# Substitutions in a nanobody against a glucosamidase-like domain

The surface this nanobody covers is rich in tyrosines and is formed by loops and parts of helices, with charged side chains among the aromatic rings. It belongs to the target, a mannosyl-glycoprotein endo-beta-N-acetylglucosamidase-like domain-containing protein.

Target sequence: MNQRVYNILMLLLIGGLYGLYYIDYQEGHKEPEKVDVLRLEQPEFLLSEAPDDYLMEALEYYNIKHKNIVYAQAILETGHFQSKVCKEYNNLFGLYSSYKGDYYKFDHWSESVVAYLNYIQYRYKPPDDYYQFLINIGYAEDPQYVEKLKNIVKRYG

Starting nanobody: EVQLVESGGGLVKPGGSLRLSCAASGRSLSTLDVAWFRQAPGKEREFVSAISVLGDTHYADSVKGRFTISRDNAKNSLYLQMNSLRAEDTAVYYCAAEEVRPEHNPRDDFDYWGQGTLVTVSS

Computed backbone of the complex, before any changes:
Amino acid sequence: MNQRVYNILMLLLIGGLYGLYYIDYQEGHKEPEKVDVLRLEQPEFLLSEAPDDYLMEALEYYNIKHKNIVYAQAILETGHFQSKVCKEYNNLFGLYSSYKGDYYKFDHWSESVVAYLNYIQYRYKPPDDYYQFLINIGYAEDPQYVEKLKNIVKRYG
Amino acid sequence: EVQLVESGGGLVKPGGSLRLSCAASGRSLSTLDVAWFRQAPGKEREFVSAISVLGDTHYADSVKGRFTISRDNAKNSLYLQMNSLRAEDTAVYYCAAEEVRPEHNPRDDFDYWGQGTLVTVSS
Repeated sequence: MNQRVYNILMLLLIGGLYGLYYIDYQEGHKEPEKVDVLRLEQPEFLLSEAPDDYLMEALEYYNIKHKNIVYAQAILETGHFQSKVCKEYNNLFGLYSSYKGDYYKFDHWSESVVAYLNYIQYRYKPPDDYYQFLINIGYAEDPQYVEKLKNIVKRYG
Repeated sequence: EVQLVESGGGLVKPGGSLRLSCAASGRSLSTLDVAWFRQAPGKEREFVSAISVLGDTHYADSVKGRFTISRDNAKNSLYLQMNSLRAEDTAVYYCAAEEVRPEHNPRDDFDYWGQGTLVTVSS
């Protein structure tokens, strides 16, 4: 028997046995049939550490009402995303705990959008005027706040 | 309208335990920062413990390690588990809540208060 032929046959046998083992292993370790669950893709804005180019996408994703005004609030509160509160607290809206005497801190800036929805916009009743809503809840106690927002909305809207 | 009603106060011996409850109505507590305060006879009202909308907890130094604050959103209730009670813990205990606000409009006091429940720690 030629040694090359023997070696080739042994490799084919080893490969064949490994293939049969792998098939048998798969049969014995079949995963249970999974419930058909729609898996959500992670939106690109969740992967960005900066809100700069992604904030409007996040506002749309979370179905924020009056997106242009809310975008303007983020610009105003953060000095166009340059403030310490934006960069170190991931807090786009100046959300503050009077008891702690400090801003809420988030792990990602998009969590401050969710917080805005859940703790601020929760009180908004469409179709009320949103600027008047901001005045009523104390966001806009300064008379110039609403005017600053309107100017920002004109610039970016 | 937000209403807060405390319960679970009573007489307890030193070293004992007591659990206070605060039932809220008119609003979900999950949307508010919530806290316990207490006022002993002849003293000013003092902070005991708080839990924020984000779940962060804070305790006065005098109660750390003995008291535990918790919130059950399904029951819309705030709790204070008080262990290793001392005579100086004797006070009326108040449940309080406050709205989330931007920094440029902070408040000096909480927005909503319960009427209190008396805890007496006595031999």

Every structure and outcome here reflects a computational prediction of the interface, and none is a laboratory measurement. Residues are numbered sequentially along each chain, without an antibody numbering scheme. Each step modifies the reference, the best design so far, and is compared with it.

## Step 1: E to T at position 98

What happens when this CDR3 glutamate becomes a shorter, neutral threonine?

Result: Predicted affinity decreases, and the starting design remains the reference. Binder E98 only grazes target S97, S98 and Y99, yet the variant cannot be placed reliably on the target. Such light contacts do not explain the loss, although E98 might help shape CDR3.

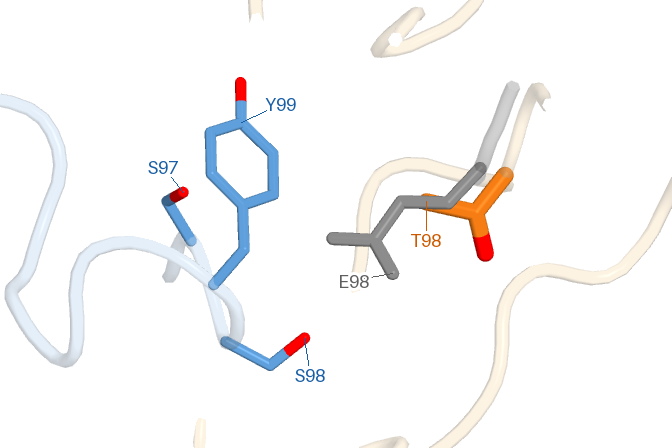
E to T at position 98, with the old side chain gray, the new one orange, and target S97, S98 and Y99 blue. In every panel, a dashed line is a polar contact in that particular model; the text follows the consensus of the predictions, so the two can differ.

## Step 2: D to W at position 33, V to I at 53, P to N at 102

How does the design respond to a substitution in each CDR?

Result: The combination decreases predicted affinity and is dropped. In the reference, binder D33 hydrogen-bonds to target Y104, while binder V53 and P102 rest against target Y119 and Y139, respectively. The variant has no dependable binding arrangement. Bulky tryptophan could disrupt a polar contact, or losing proline could loosen CDR3, but these effects cannot be separated.

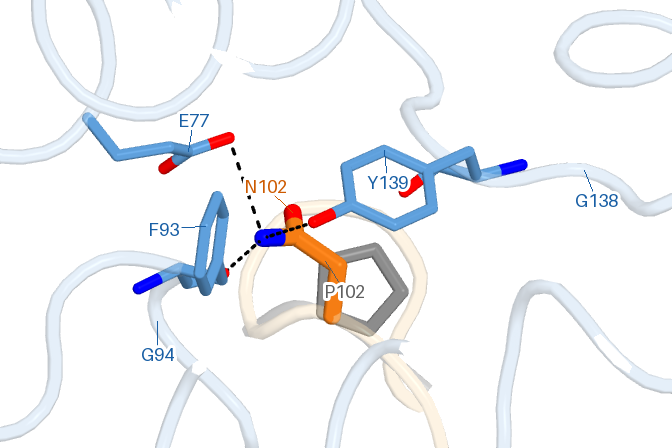
P to N at position 102, shown with target E77, F93, G94, G138 and Y139.

## Step 3: S to E at position 52, E to M at 103

What follows from adding a glutamate to CDR2 and removing one from CDR3?

Result: Predicted affinity falls, so neither substitution is kept. Binder S52 lies just within reach of target Y104. Binder E103 makes a backbone hydrogen bond with target G94 and lies against target Y96 and Y103. The variant's placement is uncertain, leaving no new contacts to show which substitution is responsible.

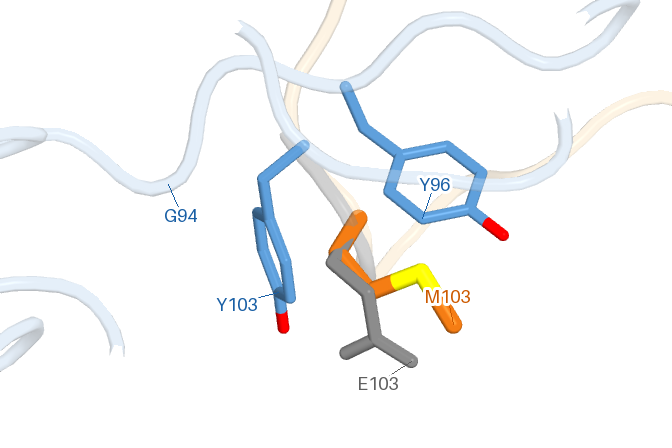
E to M at position 103, beside target G94, Y96 and Y103.

## Step 4: S to T at position 30

Does an extra methyl group matter at this CDR1 position?

Result: Predicted affinity is about the same, and the reference keeps S30. Either side chain only brushes target Y119, so the methyl probably has little to engage. Elsewhere, binder S52 gains a backbone hydrogen bond to target Y99, without evident benefit.

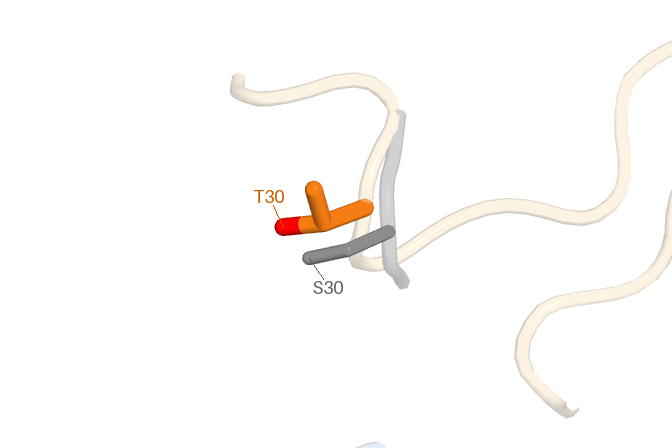
S to T at position 30, with no target residue near enough to be drawn.

## Step 5: P to A at position 106

What is the effect of exchanging this CDR3 proline for alanine?

Result: Predicted affinity increases, and the variant becomes the reference. Where binder P106 scarcely reaches target S98, A106 sits against target Y96. Binder H104 also gains a hydrogen bond to target E77. Proline restricts the backbone, so removing it may let this stretch of loop settle more closely on the target.

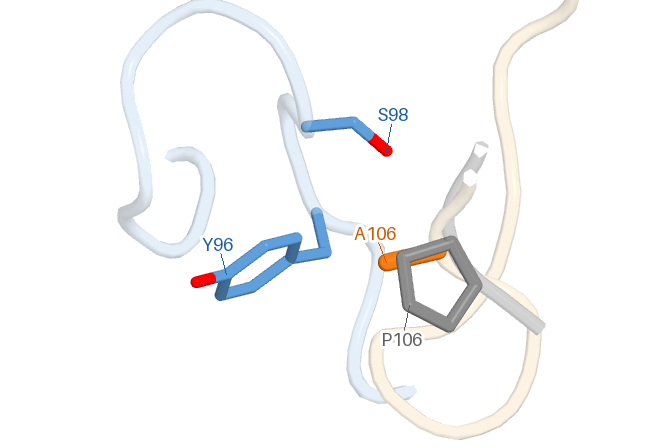
P to A at position 106, near target Y96 and S98.

## Step 6: R to E at position 101

How does a charge reversal in CDR3 fare?

Result: It decreases predicted affinity, and R101 stays. Binder R101 forms a backbone-to-backbone hydrogen bond with target Y96, whereas the variant yields no trustworthy complex. Glutamate has the same backbone atoms, so the cause may be an indirect effect on loop shape or electrostatics.

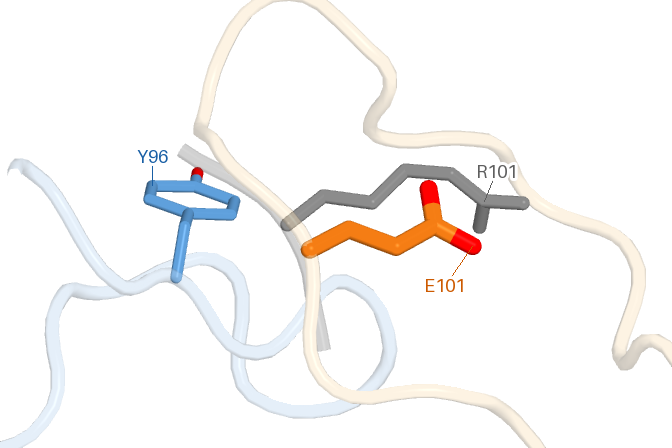
R to E at position 101, next to target Y96.

## Step 7: E to G at position 103

What happens when this CDR3 residue loses its side chain?

Result: Predicted affinity holds roughly steady, and the reference is unchanged. Binder G103 gives up the packing against target Y96 and Y103 but retains the backbone hydrogen bond with target G94. This suggests that the backbone contributes more here than the glutamate side chain does.

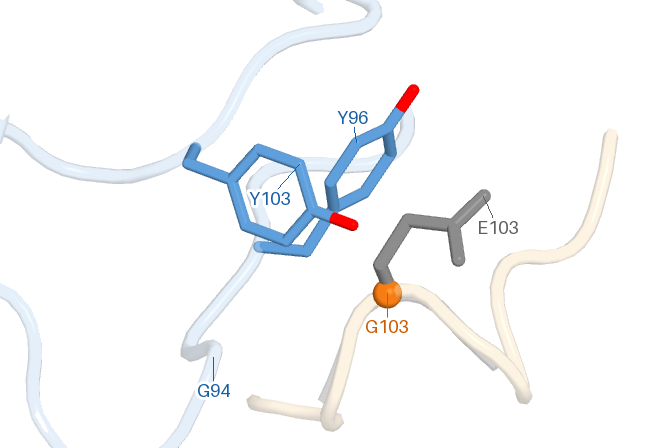
E to G at position 103, with target G94, Y96 and Y103.

## Step 8: V to N at position 53, R to S at 107

How do small polar residues perform at these CDR2 and CDR3 positions?

Result: Predicted affinity decreases sharply, and both substitutions are discarded. In the reference, binder V53 nestles against target Y104 and Y119, and binder R107 has a backbone hydrogen bond to target S98. No reliable binding mode emerges for the variant. Polar asparagine may suit the aromatic patch poorly, though losing the arginine could also contribute.

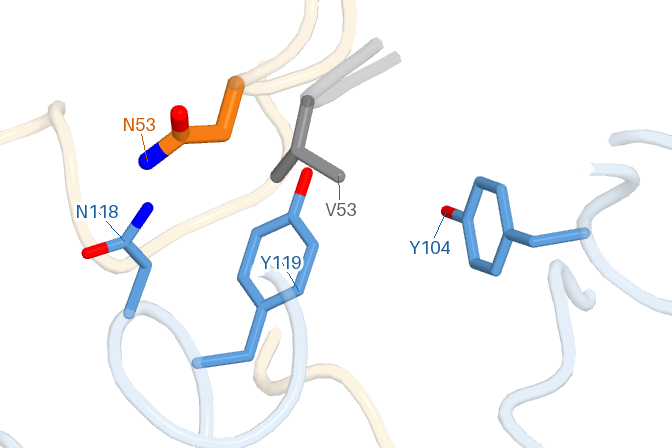
V to N at position 53, alongside target Y104, N118 and Y119.

## Step 9: N to S at position 105

What comes of trading an amide for a smaller hydroxyl group in CDR3?

Result: An increase in predicted affinity brings S105 into the reference. Binder N105 hydrogen-bonds to the backbone of target G138 and leans on target Y139 and E141. Serine keeps the G138 bond and E141 contact, and now hydrogen-bonds to the Y139 backbone. Its shorter reach plausibly fits this target loop better.

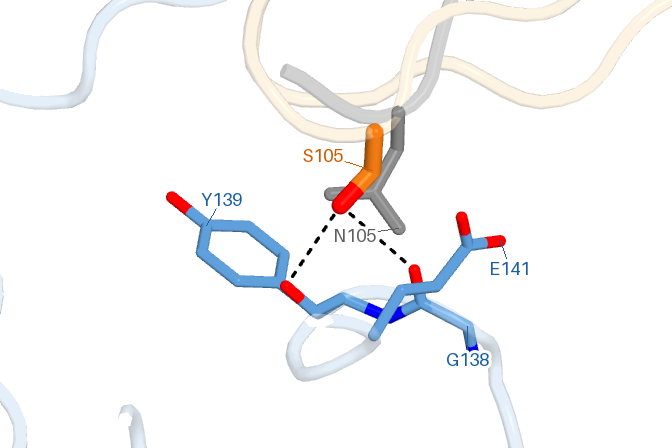
N to S at position 105, by target G138, Y139 and E141.

## Step 10: T to V at position 31

Does replacing a CDR1 hydroxyl with a methyl group change the prediction?

Result: Predicted affinity rises, and V31 is carried forward. Binder T31 both touches and hydrogen-bonds to target Y122. Valine forfeits that bond but contacts target Y119 as well as Y122. A nonpolar side chain of similar size appears to suit these rings better, perhaps because it sheds water more easily.

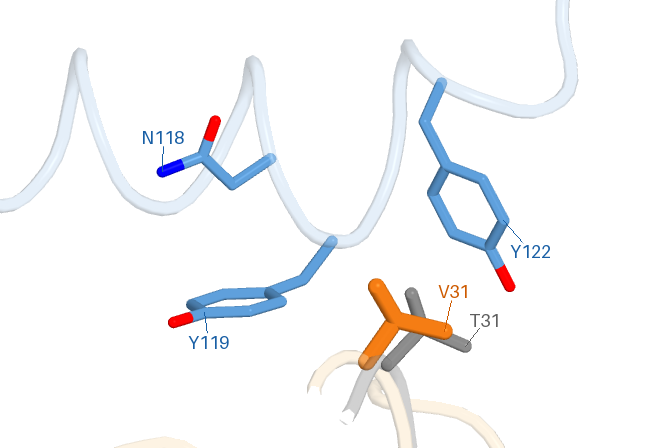
T to V at position 31, with target N118, Y119 and Y122.

## Step 11: H to D at position 58, E to R at 103

What if CDR2 gains a negative charge while a CDR3 charge turns positive?

Result: Together they increase predicted affinity, and both enter the reference. Binder D58 preserves histidine's contact with target Y99 and adds a salt bridge to target K100. Binder R103, like glutamate, bonds to the backbone of target G94 and lies along target Y96 and Y103. The salt bridge is a plausible source of the gain, but neither substitution is tested alone.

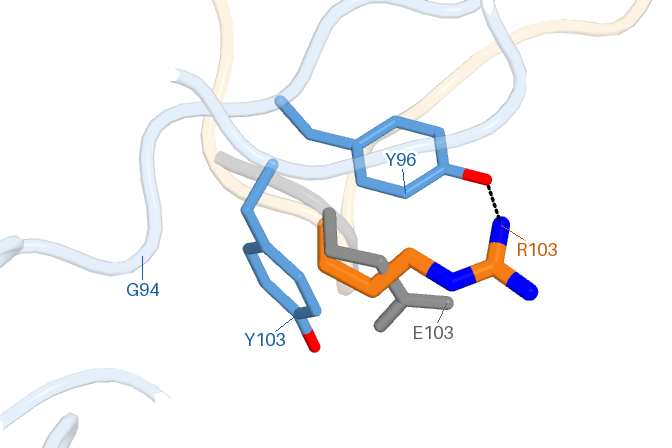
E to R at position 103, shown with target G94, Y96 and Y103.

## Step 12: L to V at position 29, S to D at 52, D to E at 108

How does a new CDR2 aspartate fare alongside two conservative substitutions?

Result: There is little change in predicted affinity, so the reference stands. Binder S52 contacts target Y99 through packing and a backbone hydrogen bond; D52 instead forms a salt bridge with target K100 and meets target Y104. Binder positions 29 and 108 make no lasting target contact before or after. Binder E98 loses a hydrogen bond to target S98, so gains and losses may cancel.

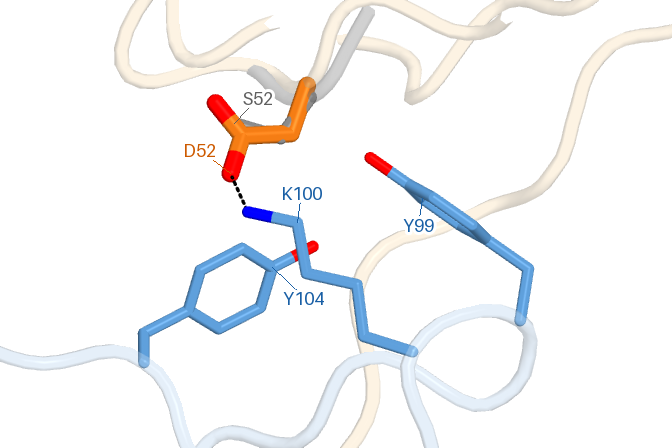
S to D at position 52, near target Y99, K100 and Y104.

## Step 13: L to V at position 29, L to F at 32, S to D at 52

What happens when V29 and D52 come with a CDR1 phenylalanine instead?

Result: Predicted affinity increases, and all three substitutions join the reference. Binder D52 again trades target Y99 for K100 and Y104, while binder positions 29 and 32 have no steady partner on the target. Binder D33 gains a hydrogen bond to target S97 and packing against target Y104, although binder V31 loses touch with target Y119.

The difference from step 12 lies in adding F32, retaining D108, or both. Phenylalanine might act indirectly by positioning its neighbour D33.

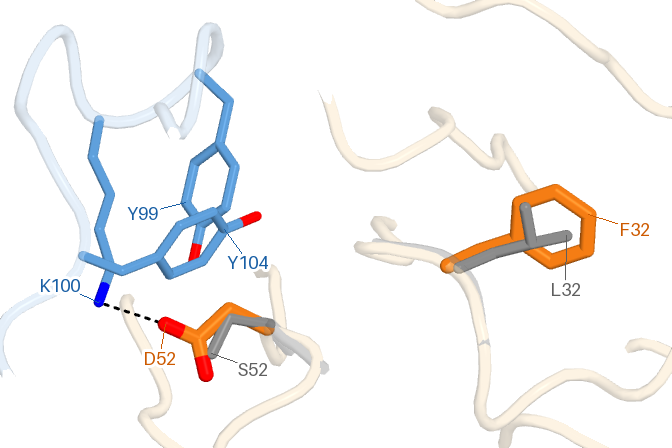
S to D at position 52 and L to F at position 32, with target Y99, K100 and Y104.

## Step 14: R to G at position 101

How does glycine fare at another CDR3 position that bonds through its backbone?

Result: A large decrease in predicted affinity leaves R101 in place. The backbone bond to target Y96 survives, and binder V100, P102 and S105 gain contacts with target R123, G138 and E141, respectively. However, binder R103 loses its backbone bond to target G94, binder H104 leaves target Y145, and binder D33 stops packing against target Y104. Flexible glycine may let the loop rearrange, which fits a structural role for arginine in step 6 too.

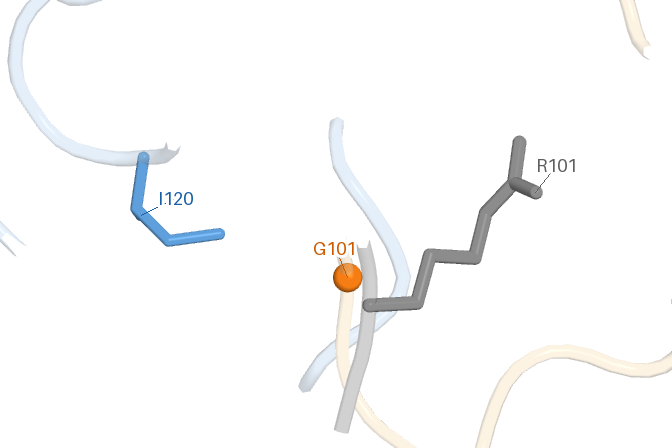
R to G at position 101, shown with target I120.

## Step 15: H to R at position 104

What does a long, charged side chain do in place of this CDR3 ring?

Result: Predicted affinity decreases, and the reference retains histidine. Binder H104 hydrogen-bonds to target E77 and fits against target Y139 and Y145, whereas arginine merely skims target G138 and E141. Binder S105 also loses its bonds to target G138 and Y139, and binder A106 parts from target Y96. The compact ring seems to anchor this whole segment.

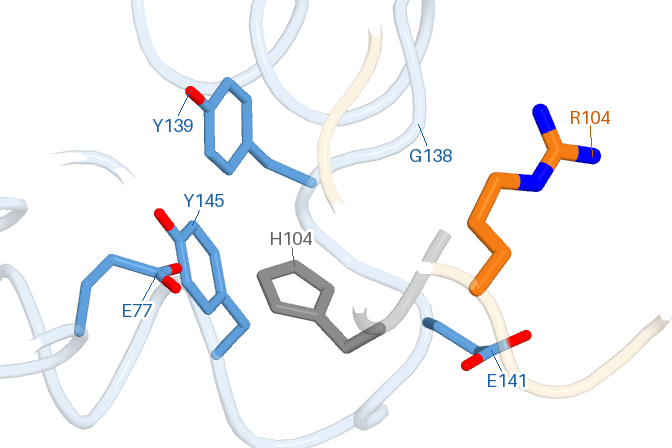
H to R at position 104, among target E77, G138, Y139, E141 and Y145.

## Step 16: D to K at position 33, E to M at 99, R to Y at 101

What follows from reversing a CDR1 charge and neutralizing two in CDR3?

Result: Predicted affinity drops steeply, and none of these is adopted. In the reference, binder D33 hydrogen-bonds to target S97 and Y104, binder E99 forms a salt bridge with target R123, and binder R101 pairs with the backbone of target Y96. The variant cannot be confidently positioned. Lysine cannot accept hydrogen bonds as aspartate does, and methionine cannot form a salt bridge, but each substitution's share of the loss is unknown.

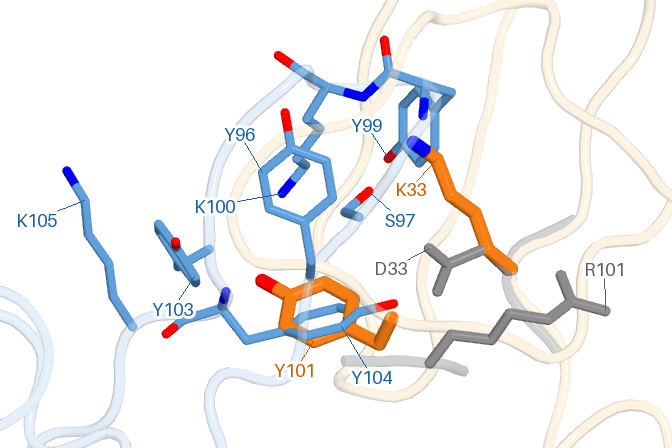
R to Y at position 101 and D to K at position 33, laid onto the earlier design's pose, with target residues including Y96, S97, Y99 and Y104.

## The final design

The best design overall comes from step 13. It carries V29, V31, F32, D52, D58, R103, S105 and A106. Its interface is confidently modelled, and its predicted affinity is far above that of the starting nanobody.

Final sequence: EVQLVESGGGLVKPGGSLRLSCAASGRSVSVFDVAWFRQAPGKEREFVSAIDVLGDTDYADSVKGRFTISRDNAKNSLYLQMNSLRAEDTAVYYCAAEEVRPRHSARDDFDYWGQGTLVTVSS

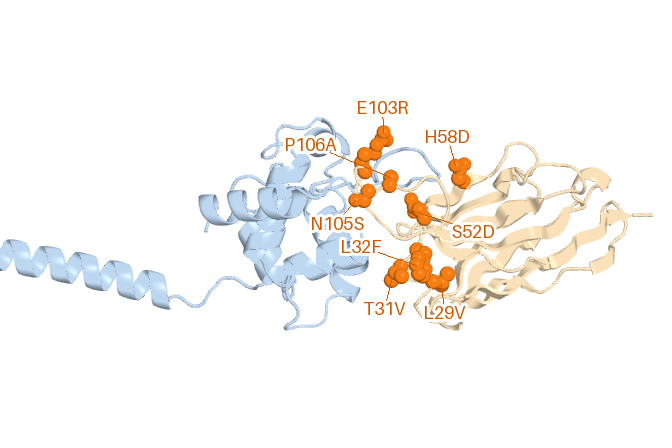
The whole final complex, with the target pale blue, the binder pale orange, and side chains that differ from the start as orange spheres.

## What this target wants from a binder

The predictions favor a CDR3 whose backbone at positions 101 and 103 pairs with target Y96 and G94. Position 103 accepts varied side chains, while 101 does best with arginine among those tried. Further along the binder, they favor H104 against target E77, Y139 and Y145, a small hydrogen-bonding serine at 105, and alanine over proline at 106.

The target's aromatic rings are covered largely by nonpolar side chains: binder V31 on Y122, binder V53 and V100 on Y104 and Y119, binder L54 on Y104 and F106, and binder F47, A50 and F110 on Y99. Acidic residues complement this packing, with binder D33 bonding to target S97 and Y104, binder E99 pairing with target R123, and binder D52 and D56 with target K100. Their individual contributions remain untested.

The predictions argue against glycine or glutamate at binder position 101, arginine at 104 and threonine at 98. They also suggest caution with asparagine at 53 and large side chains at 33, though these appear only in combinations.